# Side-chain chemistry of a minibinder against a polyprenyl synthetase family protein

A helical surface that mixes aliphatic, aromatic and charged side chains poses a double problem: a binder must cover the nonpolar groups without stripping water from charges that it cannot pair. The target here, a polyprenyl synthetase family protein from an Anaerolineae bacterium, presented such a surface to an 82-residue minibinder.

Target sequence: MNTAQSLEAVEQAMYQAIDSDVSVLRDASSHILQAGGKRIRPRLVLLACEAAGGKDLARVIPVAAAVELVHTASVVHDDINDHGVMRRGRPSVNSIWGRTFALLTGDFLFTCVYSLMAPYKDLNIILSDETTA

Starting binder sequence: DEDDDEDERRRRYDIIEARLIPFILRIALEALKKNDFSDDLKEEIMELLEEFMEDFKDEHMDDDMKEALREIIKEVIDEIDN

Here is the predicted structure of the unmutated complex.
Amino acid sequence: MNTAQSLEAVEQAMYQAIDSDVSVLRDASSHILQAGGKRIRPRLVLLACEAAGGKDLARVIPVAAAVELVHTASVVHDDINDHGVMRRGRPSVNSIWGRTFALLTGDFLFTCVYSLMAPYKDLNIILSDETTA
Amino acid sequence: DEDDDEDERRRRYDIIEARLIPFILRIALEALKKNDFSDDLKEEIMELLEEFMEDFKDEHMDDDMKEALREIIKEVIDEIDN
């Protein structure tokens, strides 16, 4: 799997993770992901794996997706806290859906991070310590 | 209270990013010291690090975390340039 195919797989993993039966959570999550961020953090994960001699980039797709979703959640909550009305050239989640649903969207994205990281013991330990701390 | 909840959320995100990104960059740095990289891969890493530093200005991390991350990025850039 080359880098371009891996980035497409990261997109698919993110959209699969946010695919909720609760339509407002799915729609709000999709809105900010569709803004077309540079995906710097997933690209760093993929390149670090390649640099370390890893040839199976498919194994780190969930990690790359999780790092981007953590970043996305922080952006949603920063915009609430800063009263931001625009993000990446589009209306912010809080300006479209209101403060309460924007907060729920950020929490939902964080839940998606845990789901993506569940198979990875070492990274699960890090996430678990953050939650209990 | 929403203020308490927001502080807790920011702390969780700070801790996760503060652990994940430097960990990934440390793996890359150790690989750079031990292996030959293609010029194309080195250039791609450099471009990504420059983009990340620009994006970094909007991060919610505290100043100590930002400075630590900036230093590891500098180490990676220096290793690429030799």
């Amino acid at each position: 799997m080359n880098t371009a195919q891996s980035l497409e797989a990261v997109e698919q993993a993110m959209y699969q993770a946010i695919d909720s039966d609760v339509s407002v959570l799915r729609d709000a999550s999709s809105h900010i992901l569709q803004a077309g961020g540079k995906r710097i953090r997933p690209r760093l994960v993929l390149l670090a794996c390649e640099a370390a001699g890893g040839k199976d980039l498919a194994r780190v797709i969930p990690v790359a997706a999780a790092v981007e979703l953590v970043h996305t959640a922080s952006v949603v909550h920063d915009d609430i806290n800063d009263h931001g009305v625009m993000r990446r050239g589009r209306p912010s989640v809080n300006s479209i859906w209101g403060r309460t649903f924007a907060l729920l969207t950020g929490d939902f994205l964080f839940t998606c991070v845990y789901s993506l990281m569940a198979p990875y013991k070492d990274l699960n330990i890090i996430l678990s310590d953050e939650t209990t701390a | 209270d929403e203020d308490d909840d927001e502080d807790e959320r920011r702390r969780r995100y700070d801790i996760i990013e503060a652990r994940l990104i430097p960990f990934i960059l440390r793996i890359a740095l150790e690989a750079l010291k031990k292996n030959d990289f293609s010029d194309d891969l080195k250039e791609e890493i450099m471009e990504l690090l420059e983009e990340f530093m620009e994006d970094f200005k909007d991060e919610h991390m505290d100043d100590d975390m930002k400075e630590a991350l900036r230093e590891i990025i500098k180490e990676v850039i220096d290793e690429i340039d030799n």

All structures, and every gain, loss or tie in affinity, were computed rather than measured. Each variant was made from the incumbent, the best design up to that point, and compared with it. Mutations always refer to the binder.

## R11L, R12K and L25K

With R11L, R12K and L25K in the first helix, predicted affinity fell. Neither this variant nor the starting design adopted a reliable pose, so contacts could not explain the difference. The starting design remained the incumbent.

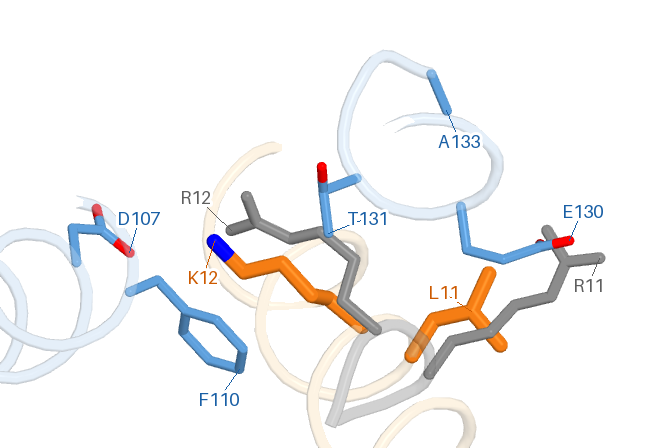
R11L and R12K near target Asp107, Phe110 and Glu130, with old side chains in gray, new ones in orange and target residues in blue. Here and below, any dashes link polar atoms that lie close in one sampled model; the text goes by what most predictions agree on, which may be fewer bonds.

## A28L

The single mutation A28L raised predicted affinity greatly and was carried forward. With alanine at this first-helix position, the binder had no dependable placement; with leucine, it docked with Leu28 against target Ala48. A small target side chain leaves room for a larger nonpolar partner, and leucine probably filled space that alanine could not reach.

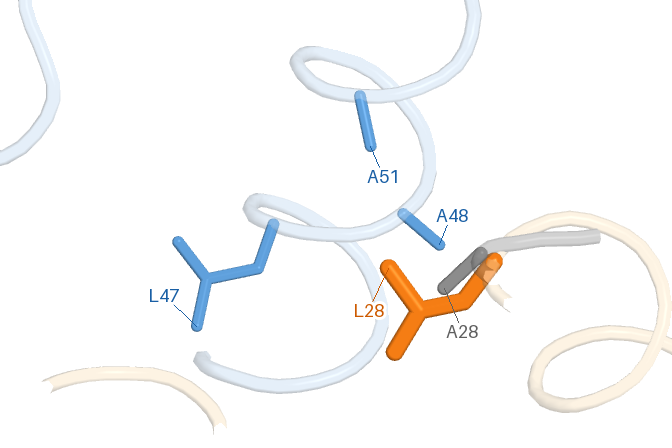
A28L beside target Leu47, Ala48 and Ala51.

## E6N, A31S and F52E

Combining E6N, A31S and F52E made predicted affinity much lower, and the variant, which lost its defined pose, was discarded. In the incumbent, Glu6 had grazed target Asn81, Ala31 had rested on target Ala51, and Phe52 of the second helix had covered target Ile40, Arg41 and Leu44. Placing a carboxylate against that largely nonpolar patch was a plausible cost, although no mutation was tested alone.

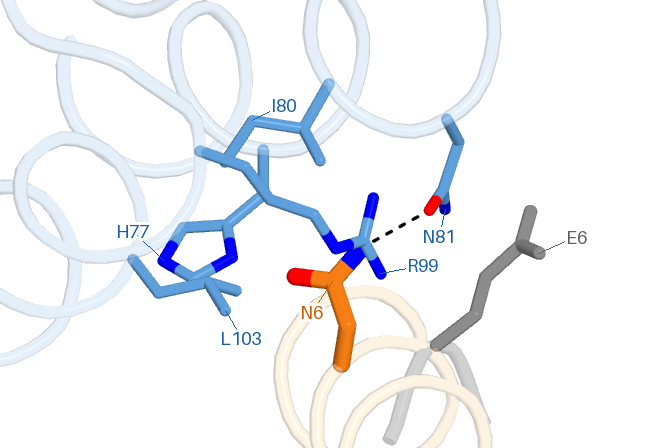
E6N near target His77, Ile80 and Asn81.

## Y13V and F37L

Predicted affinity increased with Y13V and F37L, and both entered the incumbent. Tyr13, in the first helix, had spread across target Ala73, Ser74, His77 and Phe110, whereas valine touched just Ser74. In the loop, Leu37 kept the phenylalanine's contact with target Ala51.

Elsewhere, binder Leu25 met target Leu44 as Phe52 left it, binder Leu41 reached target Glu50, and binder Asn35 hydrogen-bonded to the backbone of target Ala51. The smaller side chains may together have let the binder settle more closely.

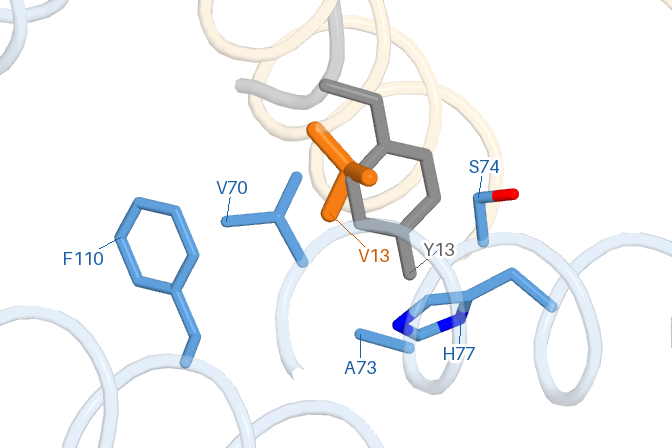
Y13V among target Ala73, Ser74, His77 and Phe110.

## R12Y and F52I

R12Y with F52I lowered predicted affinity and was not retained. Arg12 had lain against target Phe110, but tyrosine found no lasting partner; Ile52 still contacted target Ile40. Binder Glu2 lost its salt bridge to target Arg99, and binder Asp14 approached the like charge of target Asp78, suggesting an unfavorable shift of the first helix.

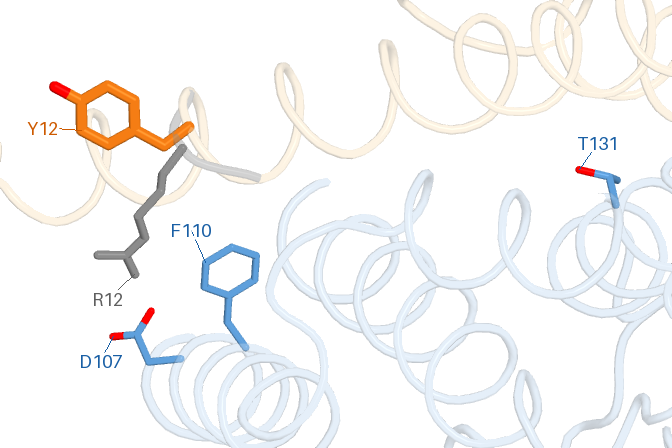
R12Y near target Asp107, Phe110 and Thr131.

## L49A

Predicted affinity decreased with L49A, leaving the incumbent in place. Leu49, in the second helix, had only brushed target Leu44, and alanine made no persistent contact. Binder Ile45 also parted from target Leu47, so the leucine may have mattered by positioning its helix.

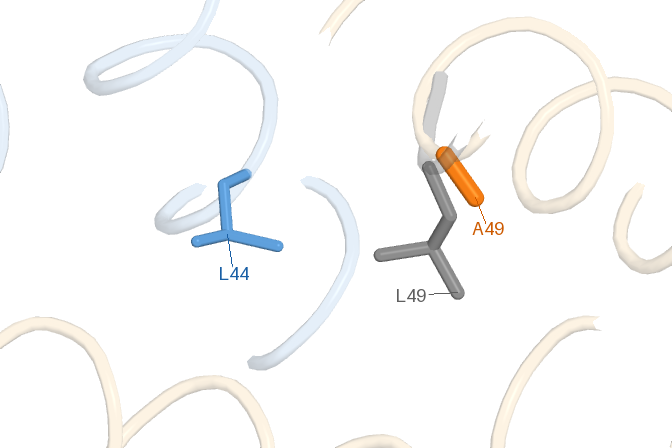
L49A near target Leu44.

## I21D and E51D

The variant bearing I21D and E51D had lower predicted affinity and was set aside. Asp21, in the first helix, replaced packing against target Arg41 with a salt bridge. Asp51, in the second, kept the bridge to target Arg43 and added one to Lys38. These ion pairs may not have repaid the cost of desolvation, and the bridge from binder Glu2 to target Arg99 was lost.

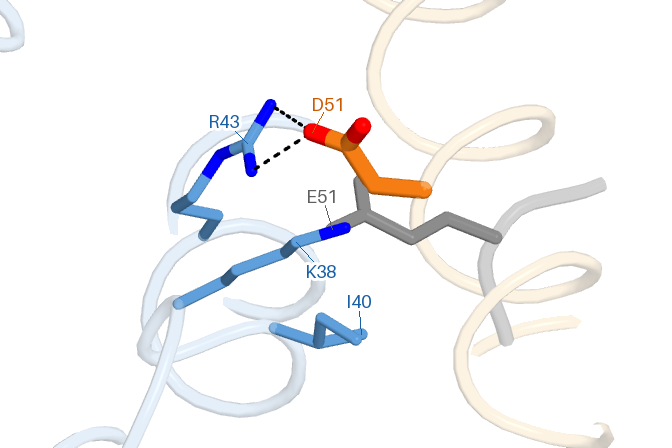
E51D with target Lys38, Ile40 and Arg43.

## E6W and L41Q

E6W and L41Q left predicted affinity essentially unchanged, so the incumbent stood. Near the start of the first helix, Trp6 exchanged the glutamate's hydrogen bond to target His77 for packing on Ile80, Arg99 and Leu103. In the second helix, Gln41 gave up the leucine's contact with target Glu50. A gain and a loss may have cancelled.

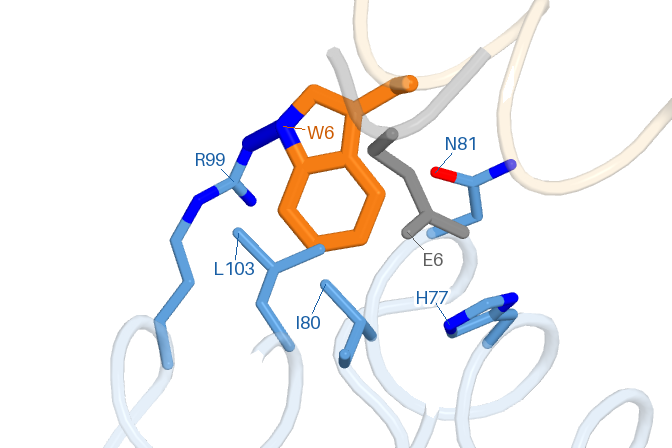
E6W beside target His77, Ile80, Arg99 and Leu103.

## L20M and L37I

Predicted affinity held roughly level with L20M and L37I, and neither was adopted. Leu20, in the first helix, had skirted target Val67, Met117, Leu123 and Leu127, while methionine settled on Val67. Ile37 preserved the loop's contact with target Ala51. Both exchanges conserved nonpolar character and approximate size, consistent with the tie.

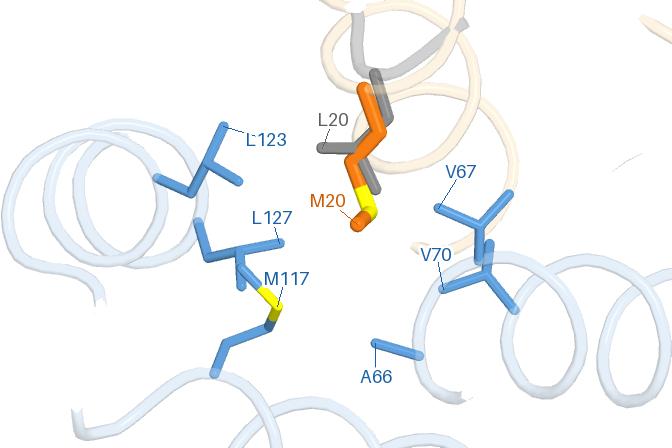
L20M near target Val67, Met117, Leu123 and Leu127.

## D7L and L37W

Introducing D7L and L37W decreased predicted affinity; the incumbent was kept. Asp7 had lightly touched target Asn81, and leucine found no stable partner. Trp37 still lay on target Ala51, but binder Arg19 and Phe23 lost their packing on target Ile126 and Leu123, respectively. The bulky indole may have displaced the binder, though D7L could also have contributed.

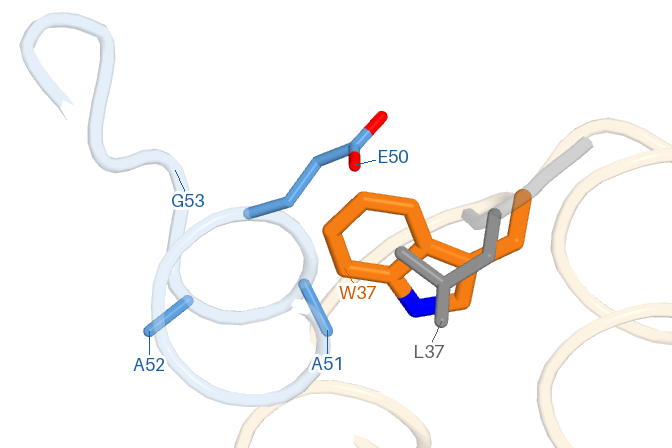
L37W beside target Glu50, Ala51 and Ala52.

## L48I

L48I made little difference to predicted affinity and was not carried forward. From the second helix, Leu48 had contacted target Ile40, Arg43, Leu44 and Leu47; isoleucine retained all but Leu44. This patch apparently tolerated either branching pattern.

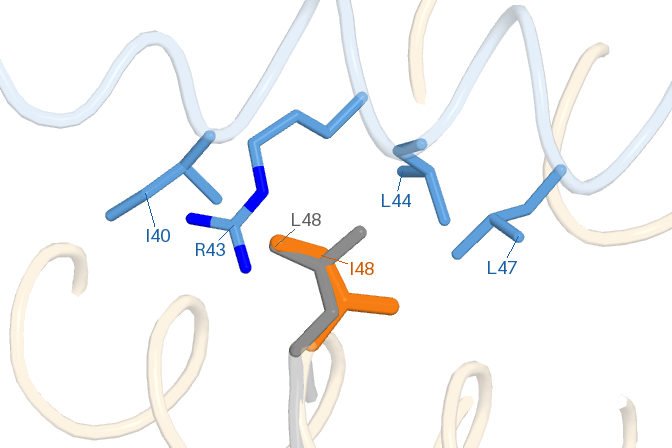
L48I among target Ile40, Arg43, Leu44 and Leu47.

## R9L and R12S

With R9L and R12S, predicted affinity stayed about the same, as did the incumbent's claim to its place. Arg9 had packed along target His77 and Leu103 and formed a salt bridge with Asp107. Leucine instead lay on target Gly106 and Phe110, and Ser12 maintained contact with Phe110. Nonpolar packing may have compensated for the lost ion pair.

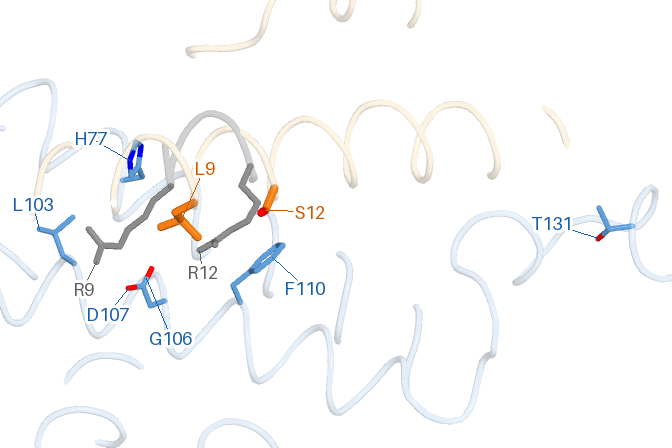
R9L and R12S near target His77, Gly106, Asp107 and Phe110.

## A31G, F56V and E59T

Predicted affinity rose with A31G, F56V and E59T, and this variant became the incumbent. Gly31 largely relinquished the alanine's packing on target Ala51 and Ala52, loop residue Thr59 lost the glutamate's salt bridge to target Arg41, and position 56 remained without a steady contact.

These local changes did not explain the gain. However, binder Ile27 now reached target Ala48 and binder His60 hydrogen-bonded to target Asp78, hinting at a better overall fit.

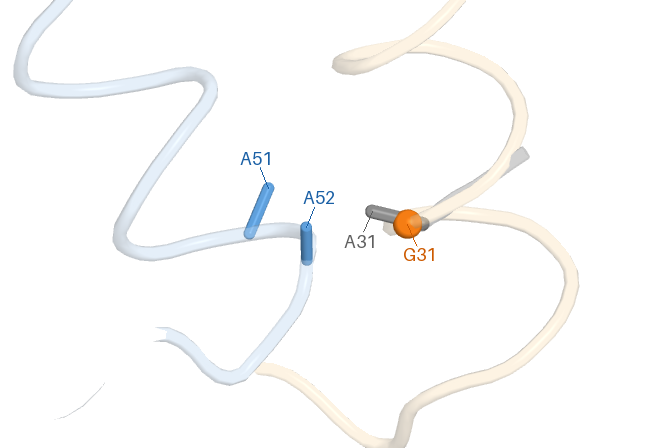
A31G beside target Ala51 and Ala52.

## F23M and L28E

F23M and L28E together reduced predicted affinity sharply, and the variant was rejected with no reliable pose. Phe23 had lacked a steady contact in this incumbent, whereas Leu28 had packed on target Ala48. Given the effect of A28L alone, the likelier cause was putting a charge at this nonpolar site.

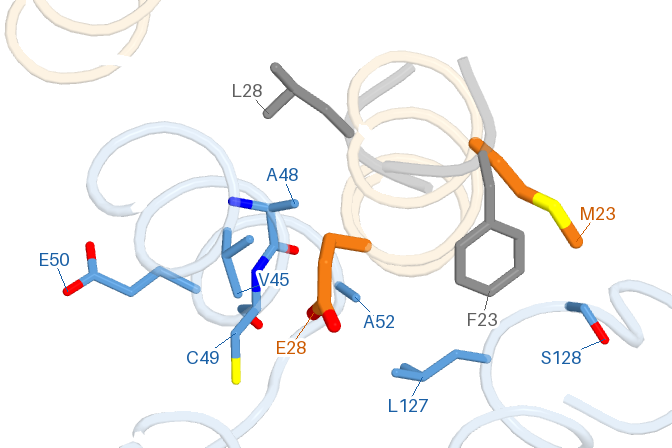
F23M and L28E, overlaid on the earlier design's pose, near target Val45, Ala48 and Leu127.

## E6I and F52L

Predicted affinity was higher with E6I and F52L, and both were retained. Glu6 had been lying against target Ile80, Asn81 and Leu103; isoleucine packed on His77, Ile80 and Leu103, a largely nonpolar setting that should suit it better. Leu52 kept the contact with target Ile40, and binder Arg10 gained a hydrogen bond to target Asn81. The contributions of the two mutations were not separated.

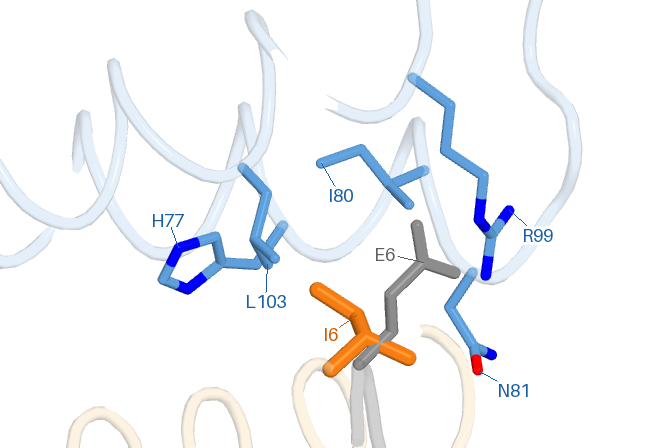
E6I among target His77, Ile80, Asn81 and Leu103.

## I16V, I21L and D55S

The combination of I16V, I21L and D55S scarcely moved predicted affinity and did not displace the incumbent. Val16 kept target Phe110 and Leu127 but lost Val70, and Leu21 remained only loosely engaged. In the second helix, Ser55 lost contact with target Ile40 and replaced the aspartate's salt bridge to Arg41 with a hydrogen bond, perhaps an adequate polar substitute.

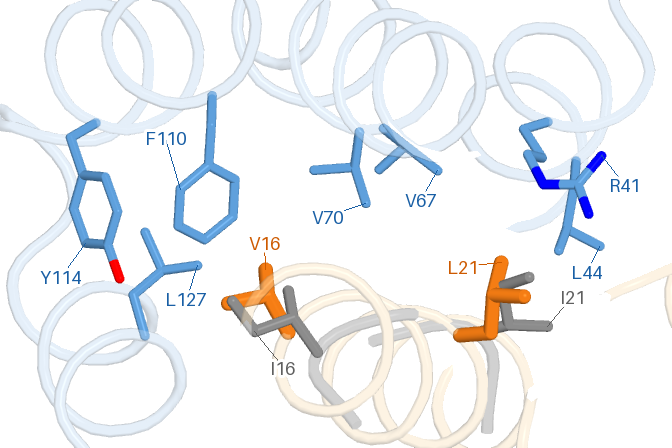
I16V and I21L near target Arg41, Val70, Phe110 and Leu127.

## R10I

Predicted affinity fell with R10I, which was not kept. Arg10, in the first helix, had packed on target His77, formed a salt bridge with Asp78 and hydrogen-bonded to Asn81. Isoleucine preserved only the His77 contact, and binder Ile6 lost its packing on target His77 and Ile80. This polar site seemed to favor a long, positively charged hydrogen-bond donor.

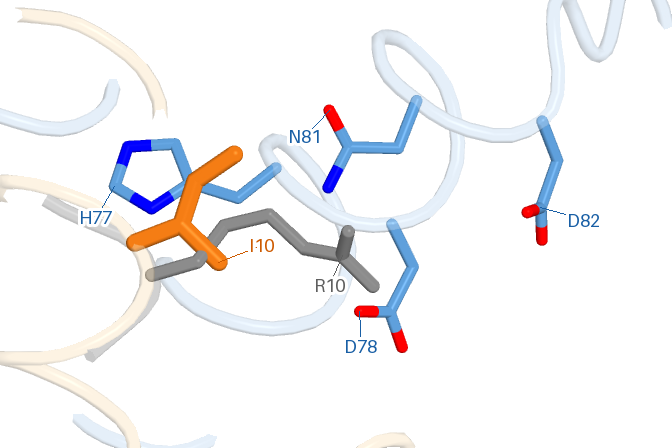
R10I beside target His77, Asp78 and Asn81.

## R9V, R19H and L41A

R9V, R19H and L41A gave lower predicted affinity, and the incumbent was unchanged. Val9 touched target Asp107 without pairing its charge, and did not reach Phe110 as leucine had. His19 lost the arginine's salt bridge to target Glu130, Ala41 withdrew from target Glu50, and binder Arg10 lost its polar partners. Any of these losses could have contributed.

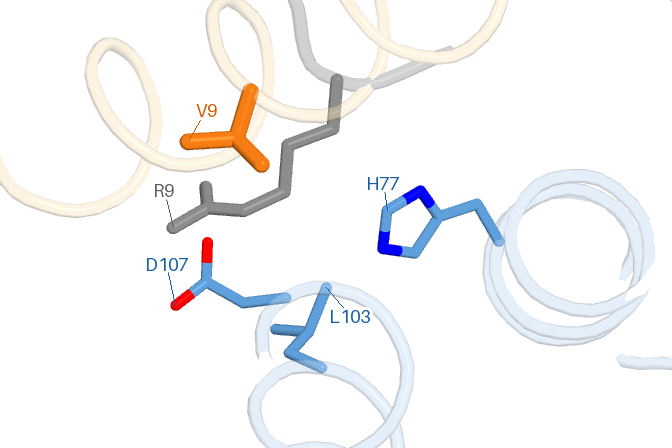
R9V near target His77, Leu103 and Asp107.

## D55L

D55L decreased predicted affinity and was discarded. Aspartate had packed on target Ile40 and paired with Arg41; leucine touched both but could accept no hydrogen bond. Since the variant containing Ser55 had held level, the cost probably lay in removing a polar partner from target Arg41.

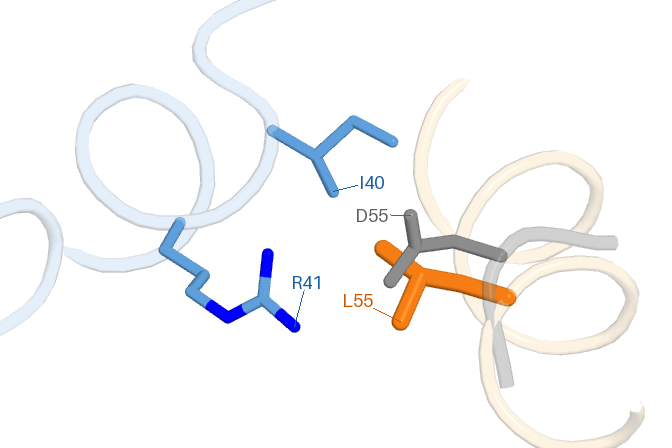
D55L beside target Ile40 and Arg41.

## The final design and what the target favors

The best design carried E6I, Y13V, A28L, A31G, F37L, F52L, F56V and E59T. Its predicted affinity was far higher than that of the start, and its modelled interface was well defined.

Final binder sequence: DEDDDIDERRRRVDIIEARLIPFILRILLEGLKKNDLSDDLKEEIMELLEELMEDVKDTHMDDDMKEALREIIKEVIDEIDN

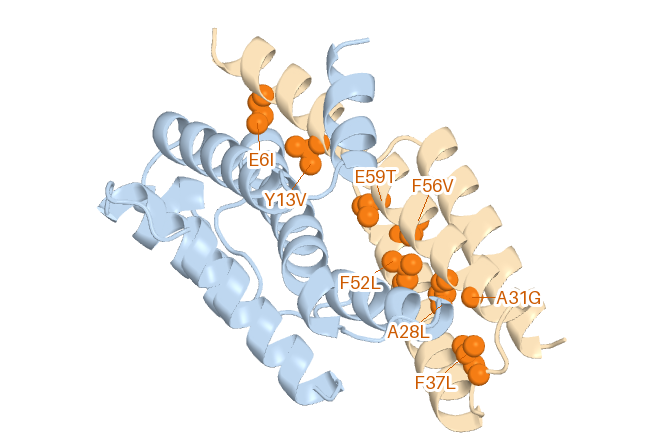
The whole final complex, with the target in pale blue, the binder in pale orange and side chains that differ from the start as orange spheres.

The predictions favored an aliphatic core, most clearly leucine at binder position 28 against target Ala48. Around it, binder Ile24, Leu25, Ile45, Leu48 and Leu52 covered the surface formed by target Ile40, Leu44, Val45 and Leu47, supported by Leu49. Medium-sized nonpolar residues suited position 37 at target Ala51 and position 6 at target Ile80 and Leu103, while binder Val13 and Ile16 lay against target Phe110. Most of these preferences rested on combined mutations or modelled contacts alone.

At the polar margins, the predictions favored arginine at position 10, facing target Asp78 and Asn81, and a hydrogen-bond acceptor at position 55, facing target Arg41. Binder Glu2, Arg9, Glu17, Arg19 and Glu51 formed further salt bridges, although the one from Arg9 appeared replaceable. The predictions argued against nonpolar replacements at positions 10 and 55 and against shortening Leu49 and, less certainly, against carboxylates at positions 28 and 52 or tryptophan at position 37.